Side-chain preferences of a minibinder against a cAMP-binding protein

A phenylalanine on one of the target's helices, with an arginine close by, marked one end of a long, largely hydrophobic site. The target was a cAMP-binding protein from Pseudomonadota, possibly a single domain of it, and the binder was a 68-residue minibinder with two helices. All structures and binding effects described here were model predictions, so experiments might show something different.

Target sequence: MQDFDTLPLFRQLSPDSLQLLRQGVVTAECQPGSPVLYKGQAISGAYFVLRGRLRVYSLAPNGNEATLYCIDPGETCVFALNSLFNDLRYPAWVQAEQPTTVALVPGPLYRTLFAREDAIRDLTVHTLATLVFRLMQELEQVHAYKLNQRLANLLLLQASAAGELRQTQQQLADHLGTTREVVARLLGELAADGLVATGRGLIRIRDAQRLAALIASP

Starting binder: MTKEEKIEKLKFLIFLLKFLKEVLIAWNGTDFSEVNYDDDIQVKLYFVHPAVVALIEQYERRLKELEQ

Backbone model:
Amino acid sequence: MQDFDTLPLFRQLSPDSLQLLRQGVVTAECQPGSPVLYKGQAISGAYFVLRGRLRVYSLAPNGNEATLYCIDPGETCVFALNSLFNDLRYPAWVQAEQPTTVALVPGPLYRTLFAREDAIRDLTVHTLATLVFRLMQELEQVHAYKLNQRLANLLLLQASAAGELRQTQQQLADHLGTTREVVARLLGELAADGLVATGRGLIRIRDAQRLAALIASP
Amino acid sequence: MTKEEKIEKLKFLIFLLKFLKEVLIAWNGTDFSEVNYDDDIQVKLYFVHPAVVALIEQYERRLKELEQ
Repeated sequence: MQDFDTLPLFRQLSPDSLQLLRQGVVTAECQPGSPVLYKGQAISGAYFVLRGRLRVYSLAPNGNEATLYCIDPGETCVFALNSLFNDLRYPAWVQAEQPTTVALVPGPLYRTLFAREDAIRDLTVHTLATLVFRLMQELEQVHAYKLNQRLANLLLLQASAAGELRQTQQQLADHLGTTREVVARLLGELAADGLVATGRGLIRIRDAQRLAALIASP
Repeated sequence: MTKEEKIEKLKFLIFLLKFLKEVLIAWNGTDFSEVNYDDDIQVKLYFVHPAVVALIEQYERRLKELEQ
């Protein structure tokens, strides 16, 4: 429980919500290779990894496993909550890769906290958006995303809560697999459109919604 | 990454986007038909939701192309 108590959830929750969370959270130990979730399982809960590692995977038609992502300590698998928000079934398997300790927040409790607490809504959306952007980046090399879309994604993913990114143009170029000169041109275009402001080693997002809309454009 | 891995990751991405869409609806408590423009969180959700819908459509097209 001490590791769970240090999670960001506790920083902004009301005392009543903290009490509910502490009373309802369940800790479980998983041995390596043991299943945690099955595809199609109607499971209701958010899993937080306290120690160890969970692997989320699917089976390709040829029977090979395809690792979708892994969940490390301090991270959560809110995706098992899909049945609480709609009728979507969990689309993958989850197993422990090593001795793993998880904290389970039961679904009804999570829904109650989601309804009451900005911090829980922020956690839920931030976790999903982060994984979406990570998968978009992994697929980018195949689907030829434009560099301006990749830059916009990087800025949104990496910016602080204040909308600031402390990276040089060369560091951004390295992340994007391009040149500093190309990044300078793209940032200049974004700045001219009022989407960002640039300075020495600092980039400030001026309009996150319009920047996000760039990612969605064909 | 193999073609099979790409297909599976793309399917999972589409699932996550659909899930995110439903979380955004649940957060707002409505389908965004009554946006309070003085509420910064509602305004952000109003603009993010159409982007999520557009991404779902884009990736579903790419999945069909890849599976051919």

The binder's first helix made most of the starting interface, running from F12 on target V56 and L68 to W27 on that phenylalanine and arginine, F114 and R121. Each mutant was built on and compared with the baseline, meaning the best design up to that point.

F12I weakened predicted binding. The binder's phenylalanine had rested against target V56, L68, Y69, P91 and L135, whereas isoleucine kept only L68 and added F79. A turn away, binder E8 lost its hydrogen bond to target S58. A short side chain branched near the backbone probably filled this broad pocket poorly.

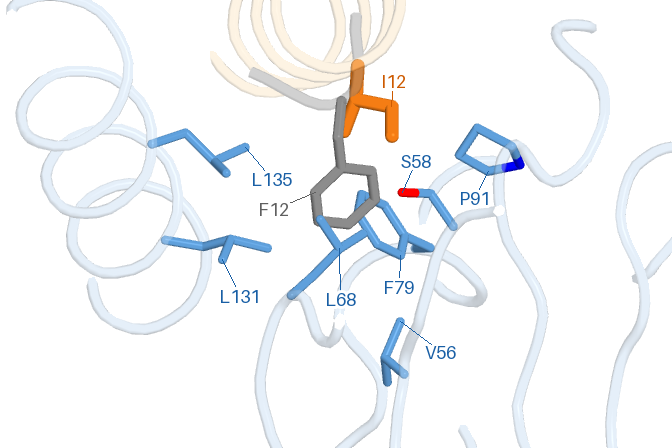
F12I among target V56, L68, F79, P91 and L135, with the old side chain in gray, the new one in orange and target residues in blue. Throughout, dashed lines are the polar contacts of just the one model drawn; some don't hold up in repeat predictions, and the text doesn't count them.

A26E left predicted binding about the same, and alanine stayed. Near the end of the first helix, glutamate preserved the contact with target F85, reached F114 and formed a salt bridge with R111. Exposed charge pairs often gain little over contact with water, which may explain the lack of benefit.

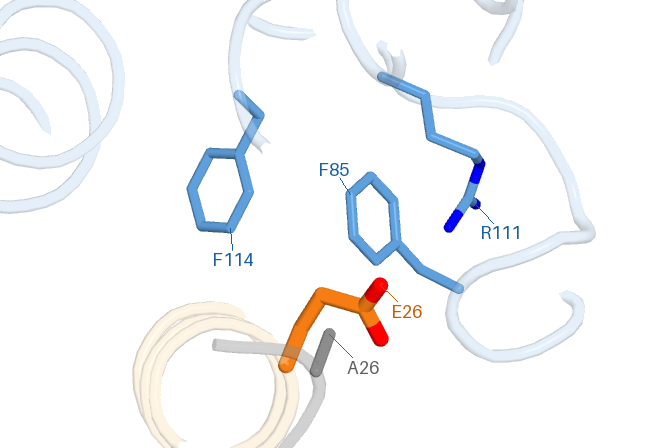
A26E beside target F85, R111 and F114.

F12L was level with the baseline by the score and was not adopted. Leucine gave up target V56 and P91 but held L68, Y69 and L135 and picked up F79. Binder E8 lost its hydrogen bond here too, so that loss alone was unlikely to explain F12I. Leucine's continued reach to target Y69 and L135 was the more plausible difference.

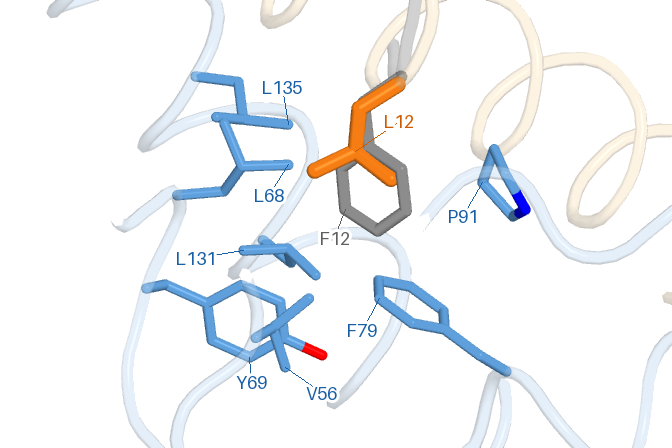
F12L among target V56, L68, Y69, F79 and L135.

The calculation disfavored F15V. From the middle of the first helix, the ring had covered target N82, L88 and P91, while valine met only F79. Binder F19 and L20 also lost some packing. Valine was probably too short to reach the target loop, and it is also less suited to a helix.

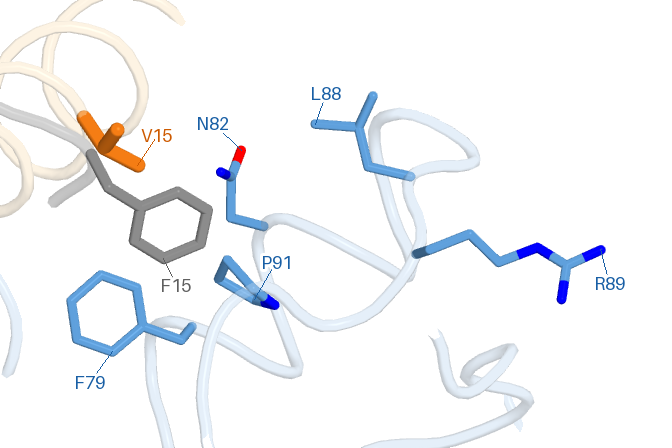
F15V near target F79, N82, L88 and P91.

With M1Y/L20K/L24K, predicted binding was far weaker. Binder M1 had lain against target E138, L20 had sat on V125 and L128, and L24 had just grazed V125. The mutant could not be placed reliably, leaving its contacts unknown. Two lysines facing a nonpolar patch were a likely cause, although none of the three mutations was tested alone.

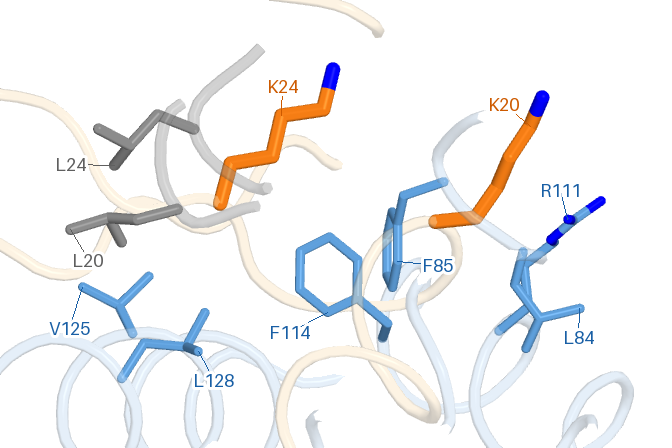
L20K/L24K laid onto the earlier design's pose, near target F85, F114, V125 and L128.

W27L was far inferior by the score. At the end of the first helix, tryptophan had spanned target F114, R121 and V125, and with leucine no trustworthy arrangement of the complex emerged. So large an effect from one mutation suggested that the broad indole ring anchored this end in a way a smaller hydrophobic group could not.

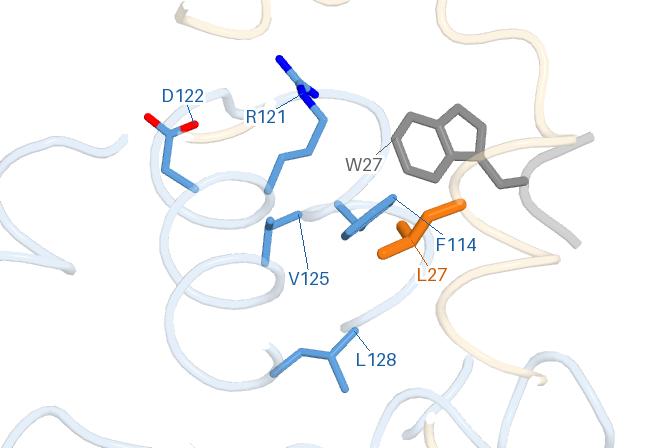
W27L with target F114, R121, D122 and V125.

L16Y gave weaker predicted binding. The binder's leucine had touched target F79 and L131 at the center of the site. Tyrosine contacted L128 and L131 and hydrogen-bonded to Y90, but the binder shifted, and its M1, E8 and L20 each lost packing. The larger ring probably disturbed the seating of the helix by more than the new bond repaid.

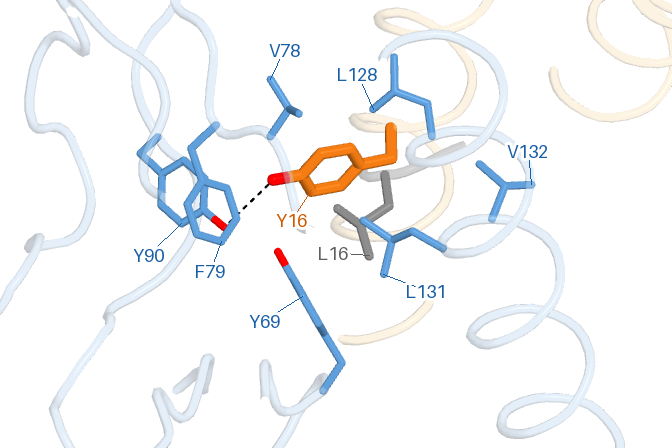
L16Y among target F79, Y90, L128 and L131.

F15D was strongly disfavored by the calculation. The ring that had lain on target N82, L88 and P91 was gone, and the binder's position became uncertain. Aspartate fared worse than valine had, plausibly because it combined a loss of bulk with a charge that is costly to bury.

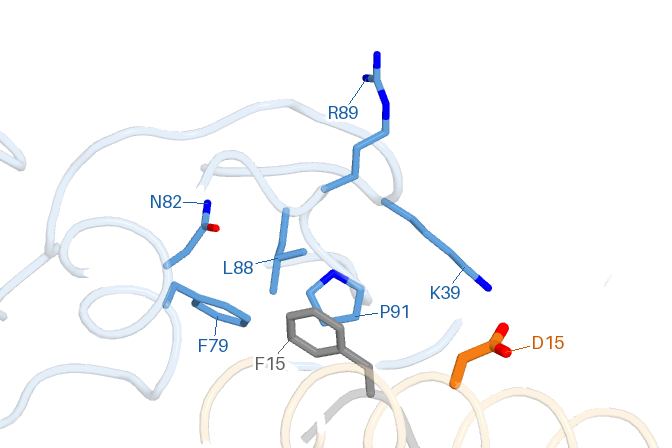
F15D near target K39, F79, N82, L88 and P91.

F19R/L20M/W27K made predicted binding much weaker. Binder F19 had nestled among target F79, L81, N82, F85 and L128, whereas arginine reached only L81 and L88. Methionine at 20 kept target L128 and traded V125 for A129, and lysine at 27 retained only target R121, a like charge. The loss of W27 might have sufficed, given W27L, but the three effects could not be separated. The starting design remained the baseline.

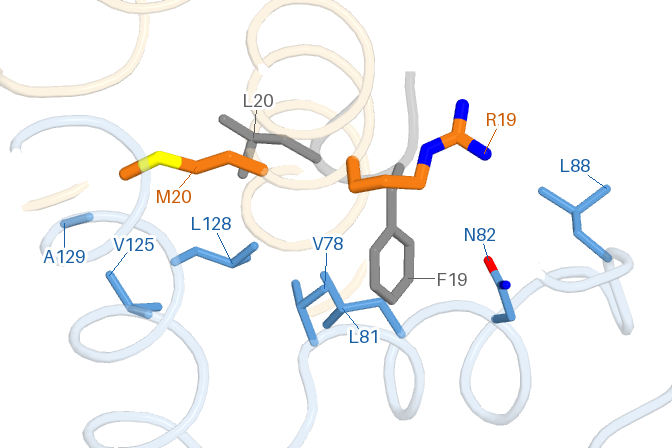
F19R/L20M with target L81, N82, L88, V125, L128 and A129.

V48Q strengthened predicted binding and entered the baseline. On the second helix, valine had made no consistent contact with the target, and glutamine only brushed the loop at S160 and A161. The binder shifted, bringing its K9 onto target L135 and its R62 into a salt bridge with E140, while its Y59 left target Y145. An amide may have suited the loop's exposed backbone, but such light contact did not clearly explain the gain.

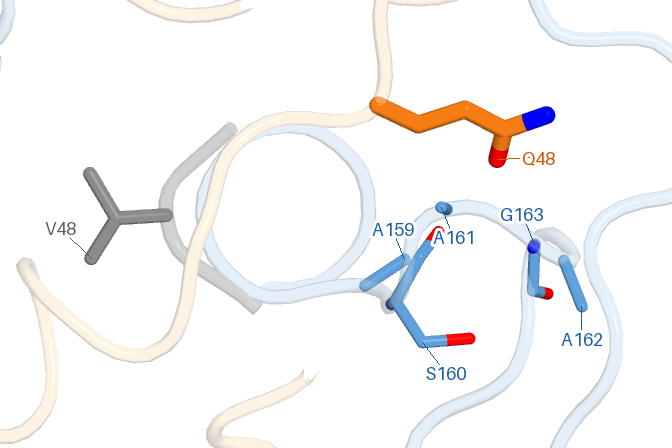
V48Q beside target S160, A161 and A162, with the old binder laid onto the new pose.

P50L was superior by the score and was carried forward with V48Q. Proline had scarcely reached target A208, whereas leucine lay against both A208 and Q209. The binder moved again, its D40 meeting target A161 and its R62 losing the recent salt bridge. Proline lacks the backbone NH that a helix uses for hydrogen bonding, so a more regular second helix may have contributed alongside the added packing.

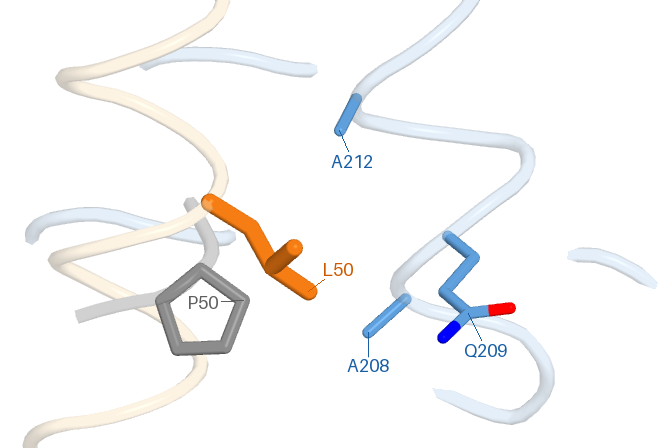
P50L against target A208, Q209 and A212.

The calculation neither favored nor disfavored F47Y, so the baseline stood. Both rings reached from the second helix to target L156, G163, I205 and A208. The added hydroxyl made no hydrogen bond to the target and seemed merely tolerated.

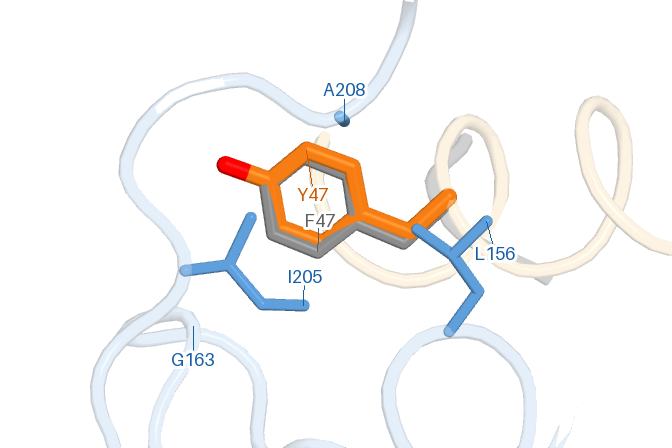
F47Y among target L156, G163, I205 and A208.

L16V/D40P/F47Y was favored by the calculation, and all three mutations joined the baseline. Valine at 16 kept leucine's contact with target L131, and tyrosine at 47 kept phenylalanine's partners. Binder D40 had touched only target A161, while proline also met A162 and formed a backbone-to-backbone hydrogen bond with it. Binder V43 gained target A162 as well, and binder L24 settled on V125. Proline often suits the start of a helix, unlike its middle, and F47Y alone had been neutral. D40P was therefore a plausible contributor, but its effect was not separated from that of L16V or of the combination.

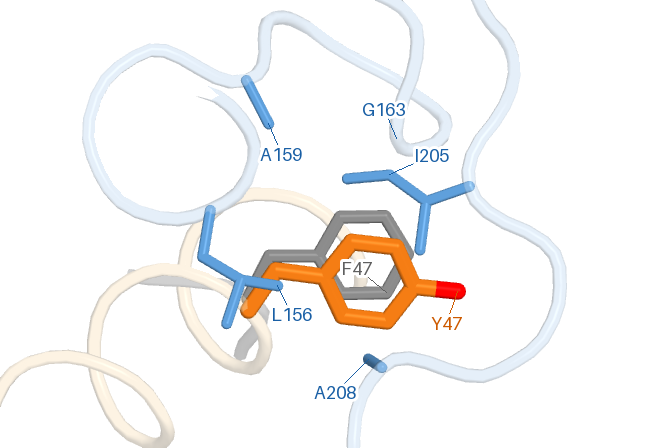
F47Y in the triple mutant, with target L156, A159, G163, I205 and A208.

V43E was inferior by the score and was dropped. Both side chains touched target A162 from early in the second helix. Farther away, binder Q58 lost its hydrogen bond and packing with target H143, and binder L10 parted from L139. An unpaired charge beside the loop may have been unfavorable, though the local contacts did not settle the cause.

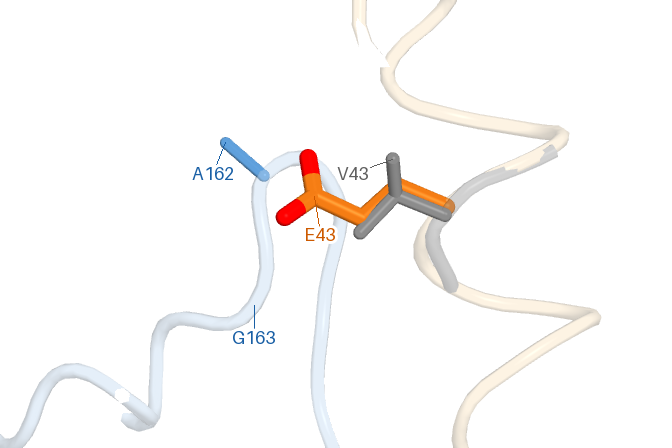
V43E beside target A162 and G163.

E5S made no appreciable difference to predicted binding, and glutamate was retained. Either residue only skimmed target A66 from the start of the first helix, consistent with a position on the rim of the interface.

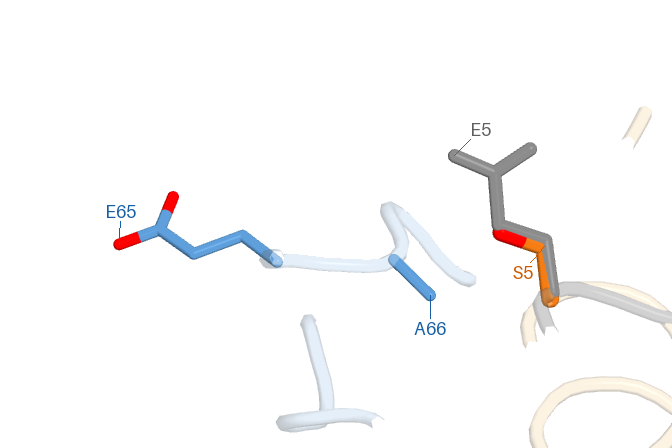
E5S near target E65 and A66.

The best design overall was L16V/D40P/F47Y/V48Q/P50L. Its predicted binding was far stronger than that of the start, and its interface was modelled with confidence.

Final binder: MTKEEKIEKLKFLIFVLKFLKEVLIAWNGTDFSEVNYDDPIQVKLYYQHLAVVALIEQYERRLKELEQ

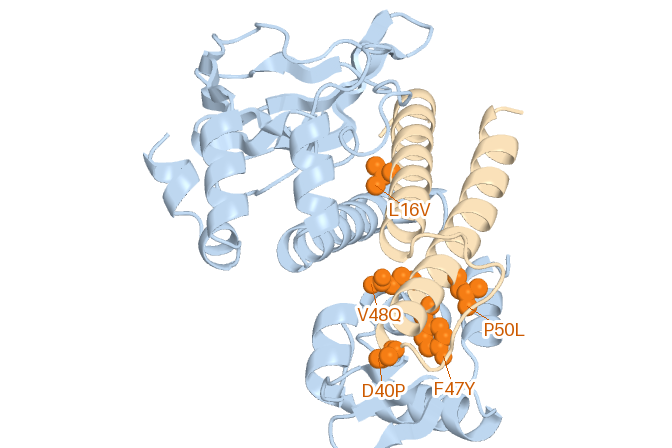
The whole final complex, with the target in pale blue, the binder in pale orange and the side chains of L16V/D40P/F47Y/V48Q/P50L as orange spheres.

Along the first helix, the predictions favored a continuous hydrophobic face. The clearest preferences were tryptophan at 27 against target F114, R121 and V125, phenylalanine at 15 against L88 and P91, and phenylalanine or leucine at 12 reaching Y69 and L135. Position 16 accommodated leucine or, in combination, valine. Binder L13, F19, L20 and V23 completed this face, though none was tested alone.

On the second helix, the predictions favored glutamine at 48, which in the final model hydrogen-bonded to the backbone of target L157, and leucine at 50 against A208 and Q209. Phenylalanine and tyrosine served about equally at 47, and proline at 40 belonged to the best combination. They argued against charges on the hydrophobic face, smaller residues at 15 or 27, isoleucine at 12, tyrosine at 16, glutamate at 43 and proline at 50, and they offered no reward for the polar substitutions at rim positions 5 and 26.